A lysine on a loop just past the end of a helix sits where the antibody's heavy and light chains meet the target, a HEAT repeat domain-containing protein from Pseudomonas. All structures and outcomes here are computed predictions, not experimental measurements.

Target: MDANNPALDALIKVLKDKNEDPEVRVGAAVGLGHAGGPKALEALQAVLIHFSSSPAEIRAATAIAIGQLIGRETGDVTAAPRTQE

Starting Fv: VH: EVQLQESGPSLVKPSQTLSLTCSVTGDSVTSKYWSWIRKFPGNKLEYMGYISKTGSSLYHPSLKSRISITRDTSKNQYYLQLNSVTTEDTATYYCASTSLDVWGAGTTVTVSS VL: DIVLTQSPATLSVTPGDSVSLSCRASQSVDFFLHWYQQKSHESPRLLIKYANELESGIPSRFSGSGSGTDFTLSINSVETEDFGMYFCQQSQTDLYTFGGGTKLEIK

Numbering runs sequentially along each chain, not by an antibody scheme. That lysine is target Lys18, which starts out against heavy-chain Tyr33 and Tyr50 and forms a salt bridge with light-chain Asp94. Light-chain aromatics cover the helix carrying target Ile12, Lys13 and Lys16, while CDR-L3 reaches target His50. The starting design is the current lead until a candidate beats it.

The first candidate has lysine in place of light-chain Tyr50 and serine in place of light-chain Asp94. Predicted affinity decreases sharply. The tyrosine lay against target Lys13 and the aspartate paired with target Lys18, so charge repulsion and a lost salt bridge are both plausible causes. The variant cannot be placed reliably, which leaves its contacts unknown.

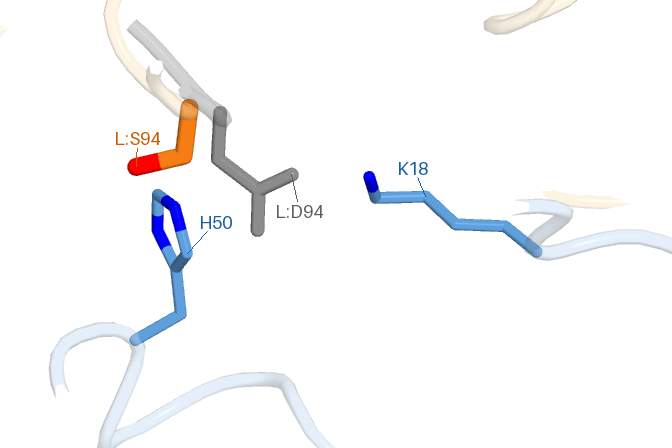
Serine in place of light-chain Asp94, overlaid on the lead's pose, with the old side chain gray, the new one orange, and target Lys18 and His50 blue. Dashes in these pictures mark polar contacts in a single prediction; the text counts only contacts that most of the models share.

With glutamine in place of heavy-chain Tyr50 and glycine in place of light-chain Asp94, the design comes out far behind in the prediction. Both original residues touched target Lys18, and the tyrosine also hydrogen-bonded to target Ser53. No dependable binding mode emerges, perhaps because the lysine loses a ring and a countercharge together.

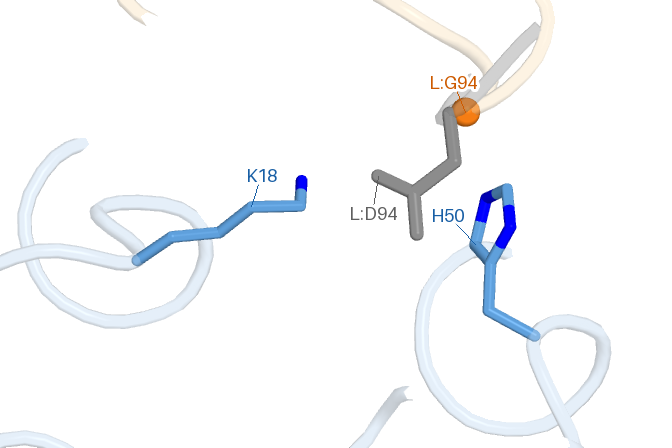
Glycine in place of light-chain Asp94, overlaid on the lead's pose beside target Lys18 and His50.

Arginine in place of heavy-chain Tyr50, with asparagine in place of light-chain Asp30, is predicted to be very damaging. The arginine only grazes target Lys18 and Ser53. The asparagine removes a like-charge encounter with target Asp9 but forfeits the salt bridge to target Lys39. A new hydrogen bond from light-chain Ser28 to target Glu42 apparently cannot compensate.

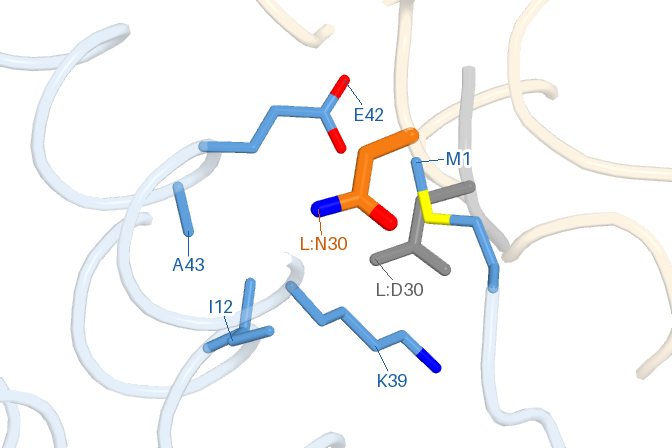
Asparagine in place of light-chain Asp30, with target Ile12, Lys39, Glu42 and Ala43.

Next come histidine in place of heavy-chain Tyr33 and glutamate in place of light-chain Gln92. Predicted affinity decreases. The histidine stays against target Lys18 and adds hydrogen bonds involving the backbone at that residue and Asn19. The glutamate trades hydrogen bonding to target Lys16 for a salt bridge. These contacts look favorable and do not explain the loss.

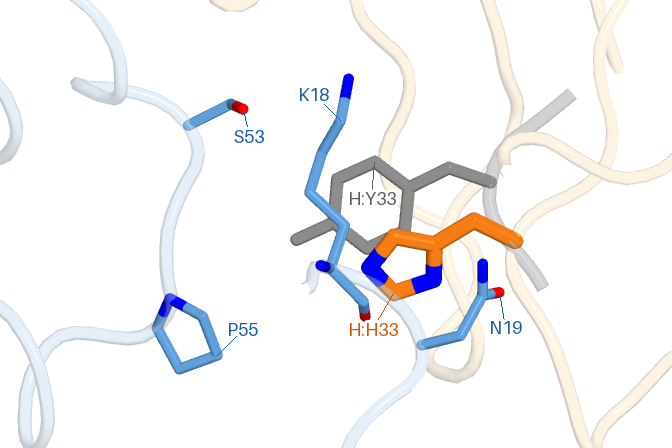
Histidine in place of heavy-chain Tyr33, with target Lys18, Asn19 and Ser53.

A candidate with asparagine in place of light-chain Gln92 and glutamate in place of light-chain Asp94 comes out ahead in the prediction and becomes the current lead. The asparagine keeps a hydrogen bond to target Lys16. The longer acid gives up the salt bridge to target Lys18, instead resting on target Phe51 and Ser53 and hydrogen-bonding to Ser53 and the His50 backbone. Light-chain Tyr96 now hydrogen-bonds to Lys18, while heavy-chain Tyr50 loses its bond to Ser53. A closer fit to the Ser53 loop may be the benefit, though neither swap is tested alone.

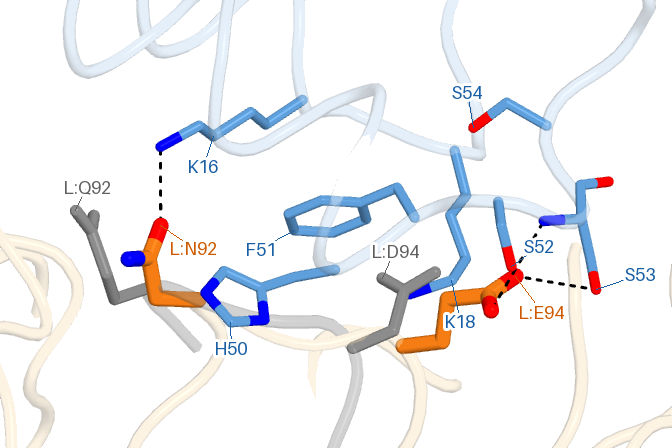
Asparagine in place of light-chain Gln92 and glutamate in place of Asp94, with target Lys16, Lys18 and His50 through Ser54.

Lysine in place of light-chain Tyr50 returns, now with asparagine in place of light-chain Ser91. Predicted affinity decreases steeply, and the complex has no trustworthy geometry. The serine only brushed target Phe51, so suspicion falls on putting a positive charge where the ring met target Lys13. Crowding by the larger asparagine is also possible.

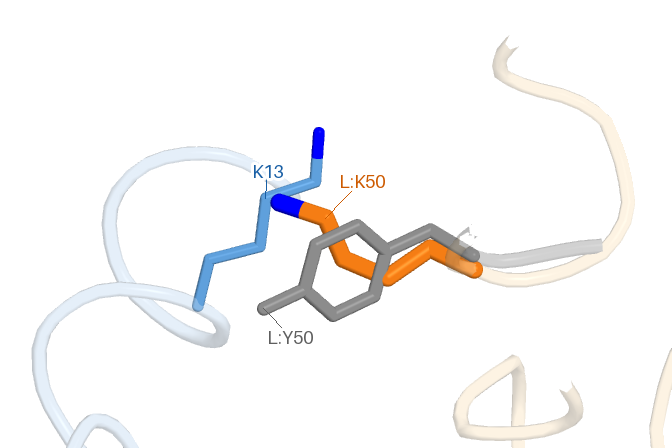
Lysine in place of light-chain Tyr50, overlaid on the lead's pose beside target Lys13.

Proline in place of heavy-chain Tyr33 and aspartate in place of heavy-chain Thr98 are together predicted to be advantageous, and both carry forward. The proline nestles against target Lys18 and Asn19. Where threonine hardly reached Lys18, the aspartate forms a salt bridge, plausibly helping by giving that lysine an acidic partner again. Heavy-chain Lys53 also gains a salt bridge with target Asp21.

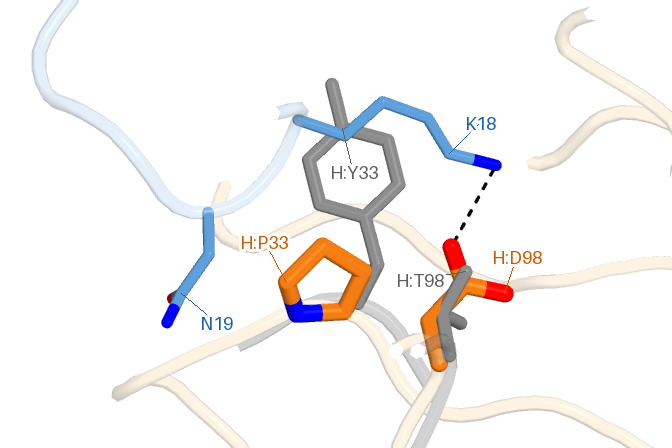
Proline in place of heavy-chain Tyr33 and aspartate in place of Thr98, with target Lys18 and Asn19.

In CDR-L1, histidine in place of light-chain Asp30 and valine in place of light-chain Phe32 leave the design far behind in the prediction. The phenylalanine spanned target Ile12, Lys13 and Lys16, whereas valine scarcely reaches Lys16. The histidine settles against target Glu42, replacing an aspartate that is only loosely engaged in this lead. Lost coverage of the helix seems the likelier cost.

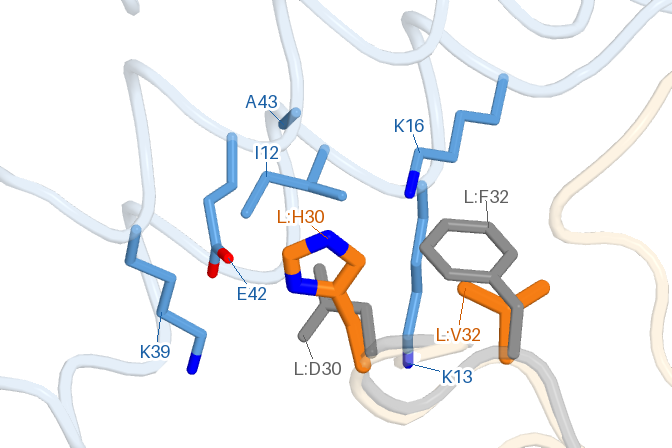
Histidine in place of light-chain Asp30 and valine in place of Phe32, with target Ile12, Lys13, Lys16 and Glu42.

Another candidate puts phenylalanine in place of heavy-chain Asp98 and proline in place of light-chain Ser28. Predicted affinity decreases. The ring touches target Lys18 but cannot pair with its charge, and proline lacks the serine's hydrogen bond to target Glu42. Either polar loss could be responsible.

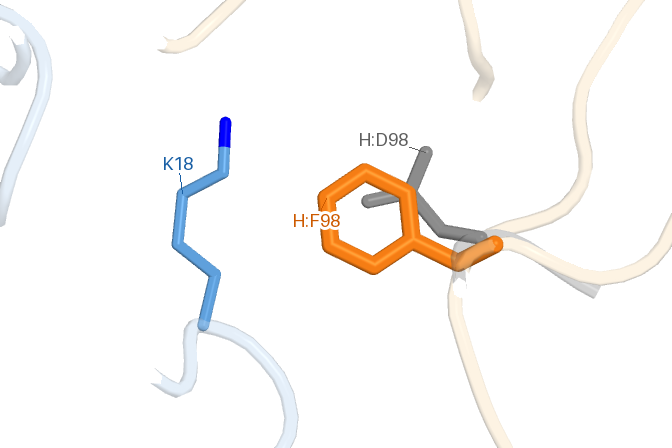
Phenylalanine in place of heavy-chain Asp98, with target Lys18.

Aspartate in place of light-chain Glu94, alongside glutamine in place of light-chain Tyr96, is predicted to be tolerated, with no real change, so the current lead stays. The shorter acid keeps all the glutamate's contacts, suggesting that length is not critical in this setting. The glutamine largely lets go of target Lys18, a loss perhaps offset by a new salt bridge between light-chain Asp30 and target Lys16.

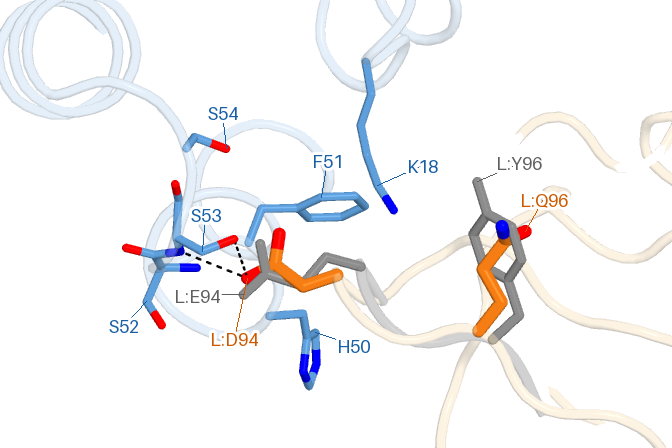
Aspartate in place of light-chain Glu94 and glutamine in place of Tyr96, with target Lys18 and His50 through Ser54.

With glutamate in place of heavy-chain Lys32 and serine in place of light-chain Thr93, predicted affinity increases, making this the current lead. Heavy-chain position 32 only skims target Asn19 before and after. The serine has less contact with target His50 than threonine did, while light-chain Gln27 gains a hydrogen bond to it and light-chain Glu94 loses some backbone bonding. The contacts offer no clear explanation, although a more negative binder may suit this lysine-rich site.

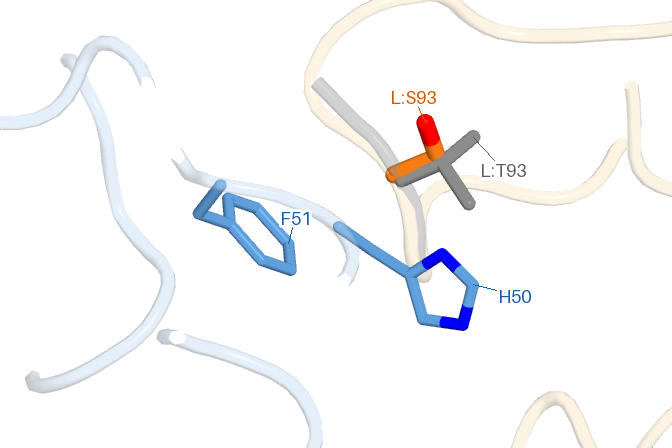
Serine in place of light-chain Thr93, with target His50 and Phe51.

Tyrosine in place of light-chain Phe31 and phenylalanine in place of light-chain Glu94 are predicted to be severely damaging as a pair. The original ring sat among target Asp9, Ile12, Lys13 and Lys39, where an added hydroxyl might not fit. The new ring at position 94 cannot supply side-chain hydrogen bonds to target Ser53. With no credible placement for the variant, both explanations remain inferences.

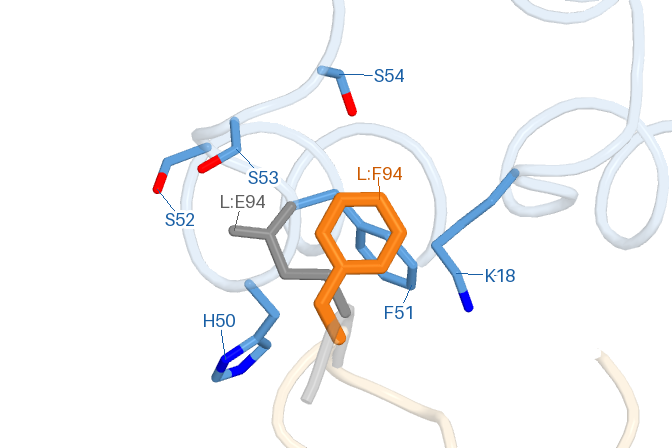
Phenylalanine in place of light-chain Glu94, overlaid on the lead's pose beside target Lys18 and His50 through Ser54.

Asparagine in place of both heavy-chain Tyr50 and light-chain Ser93 comes out behind in the prediction. The light-chain asparagine gains packing and a hydrogen bond with target His50, though light-chain Gln27 loses its own bond there. The heavy-chain asparagine falls almost out of reach of target Lys18, and heavy-chain Pro33 also comes away from it. Other residues move in on the lysine, but they apparently do not replace the ring.

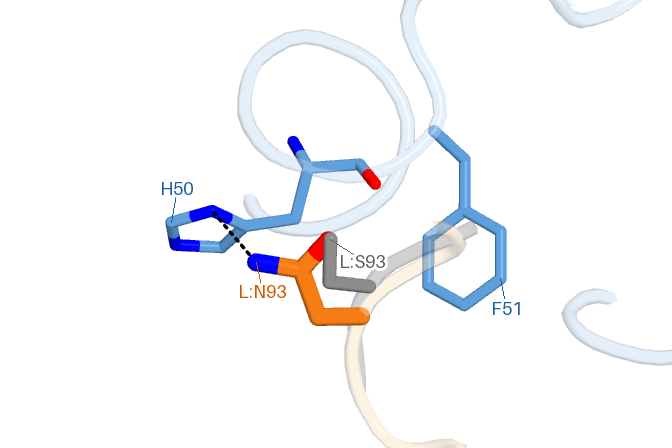
Asparagine in place of light-chain Ser93, with target His50 and Phe51.

Glutamate in place of light-chain Phe31 is then combined with asparagine in place of light-chain Tyr50. Predicted affinity decreases greatly, and the binding orientation becomes uncertain. Both rings lay against target Lys13. An acid near lysines sounds attractive, but their hydrocarbon stems and target Ile12 probably favor nonpolar cover, and target Asp9 could repel it.

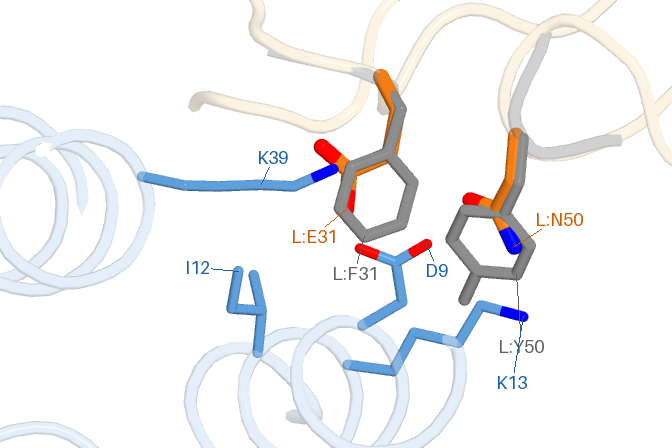
Glutamate in place of light-chain Phe31 and asparagine in place of Tyr50, overlaid on the lead's pose beside target Asp9, Ile12, Lys13 and Lys39.

A candidate carrying arginine in place of light-chain Tyr50 and glutamine in place of light-chain Asn92 falls far behind in the prediction, with no reliable model of the complex. The asparagine hydrogen-bonded to target Lys16, but so did glutamine in the starting design. That makes the exchange of a ring for a positive charge beside target Lys13 the stronger suspect.

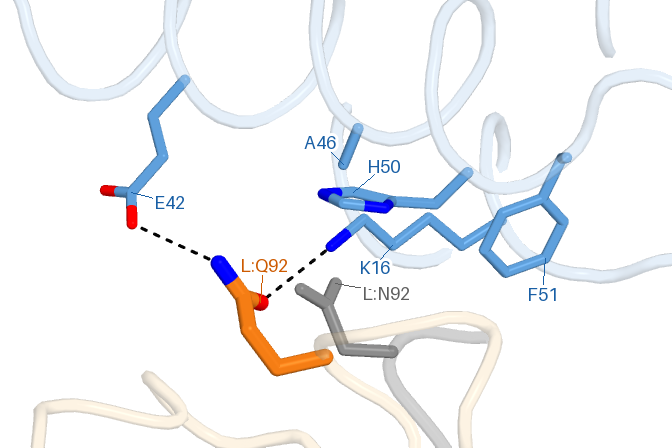
Glutamine in place of light-chain Asn92, with target Lys16, Glu42, Ala46, His50 and Phe51.

The best design overall therefore carries heavy-chain Glu32, Pro33 and Asp98 with light-chain Asn92, Ser93 and Glu94. It comes out far ahead of the start in the prediction, and its interface is modelled with confidence.

Final Fv: VH: EVQLQESGPSLVKPSQTLSLTCSVTGDSVTSEPWSWIRKFPGNKLEYMGYISKTGSSLYHPSLKSRISITRDTSKNQYYLQLNSVTTEDTATYYCASDSLDVWGAGTTVTVSS VL: DIVLTQSPATLSVTPGDSVSLSCRASQSVDFFLHWYQQKSHESPRLLIKYANELESGIPSRFSGSGSGTDFTLSINSVETEDFGMYFCQQSNSELYTFGGGTKLEIK

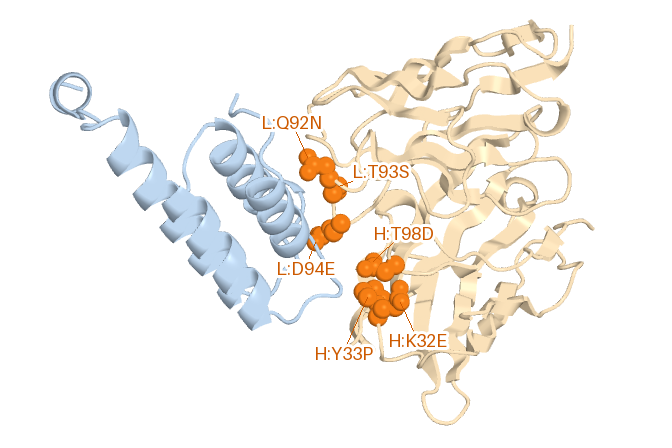
The final complex, with the target pale blue, the binder pale orange and side chains that differ from the start as orange spheres.

The predictions favor aromatic cover over the helix bearing target Ile12, Lys13 and Lys16, supplied by light-chain Phe31, Phe32 and Tyr50. Polar partners flank those rings: light-chain Glu53 for Lys13, and light-chain Asp30 and Asn92 for Lys16. Around target Lys18 they favor an acid at heavy-chain position 98 plus packing from heavy-chain Tyr50 and Pro33, while light-chain Tyr96 looks replaceable. The stretch from target His50 to Ser53 suits either acid at light-chain position 94, with a small serine beside it.

Because the swaps come in pairs, each single-position preference is an inference. On that footing, avoid shrinking the rings over the helix or heavy-chain Tyr50, placing positive charge beside target Lys13, and removing the acids at light-chain position 94 and heavy-chain position 98.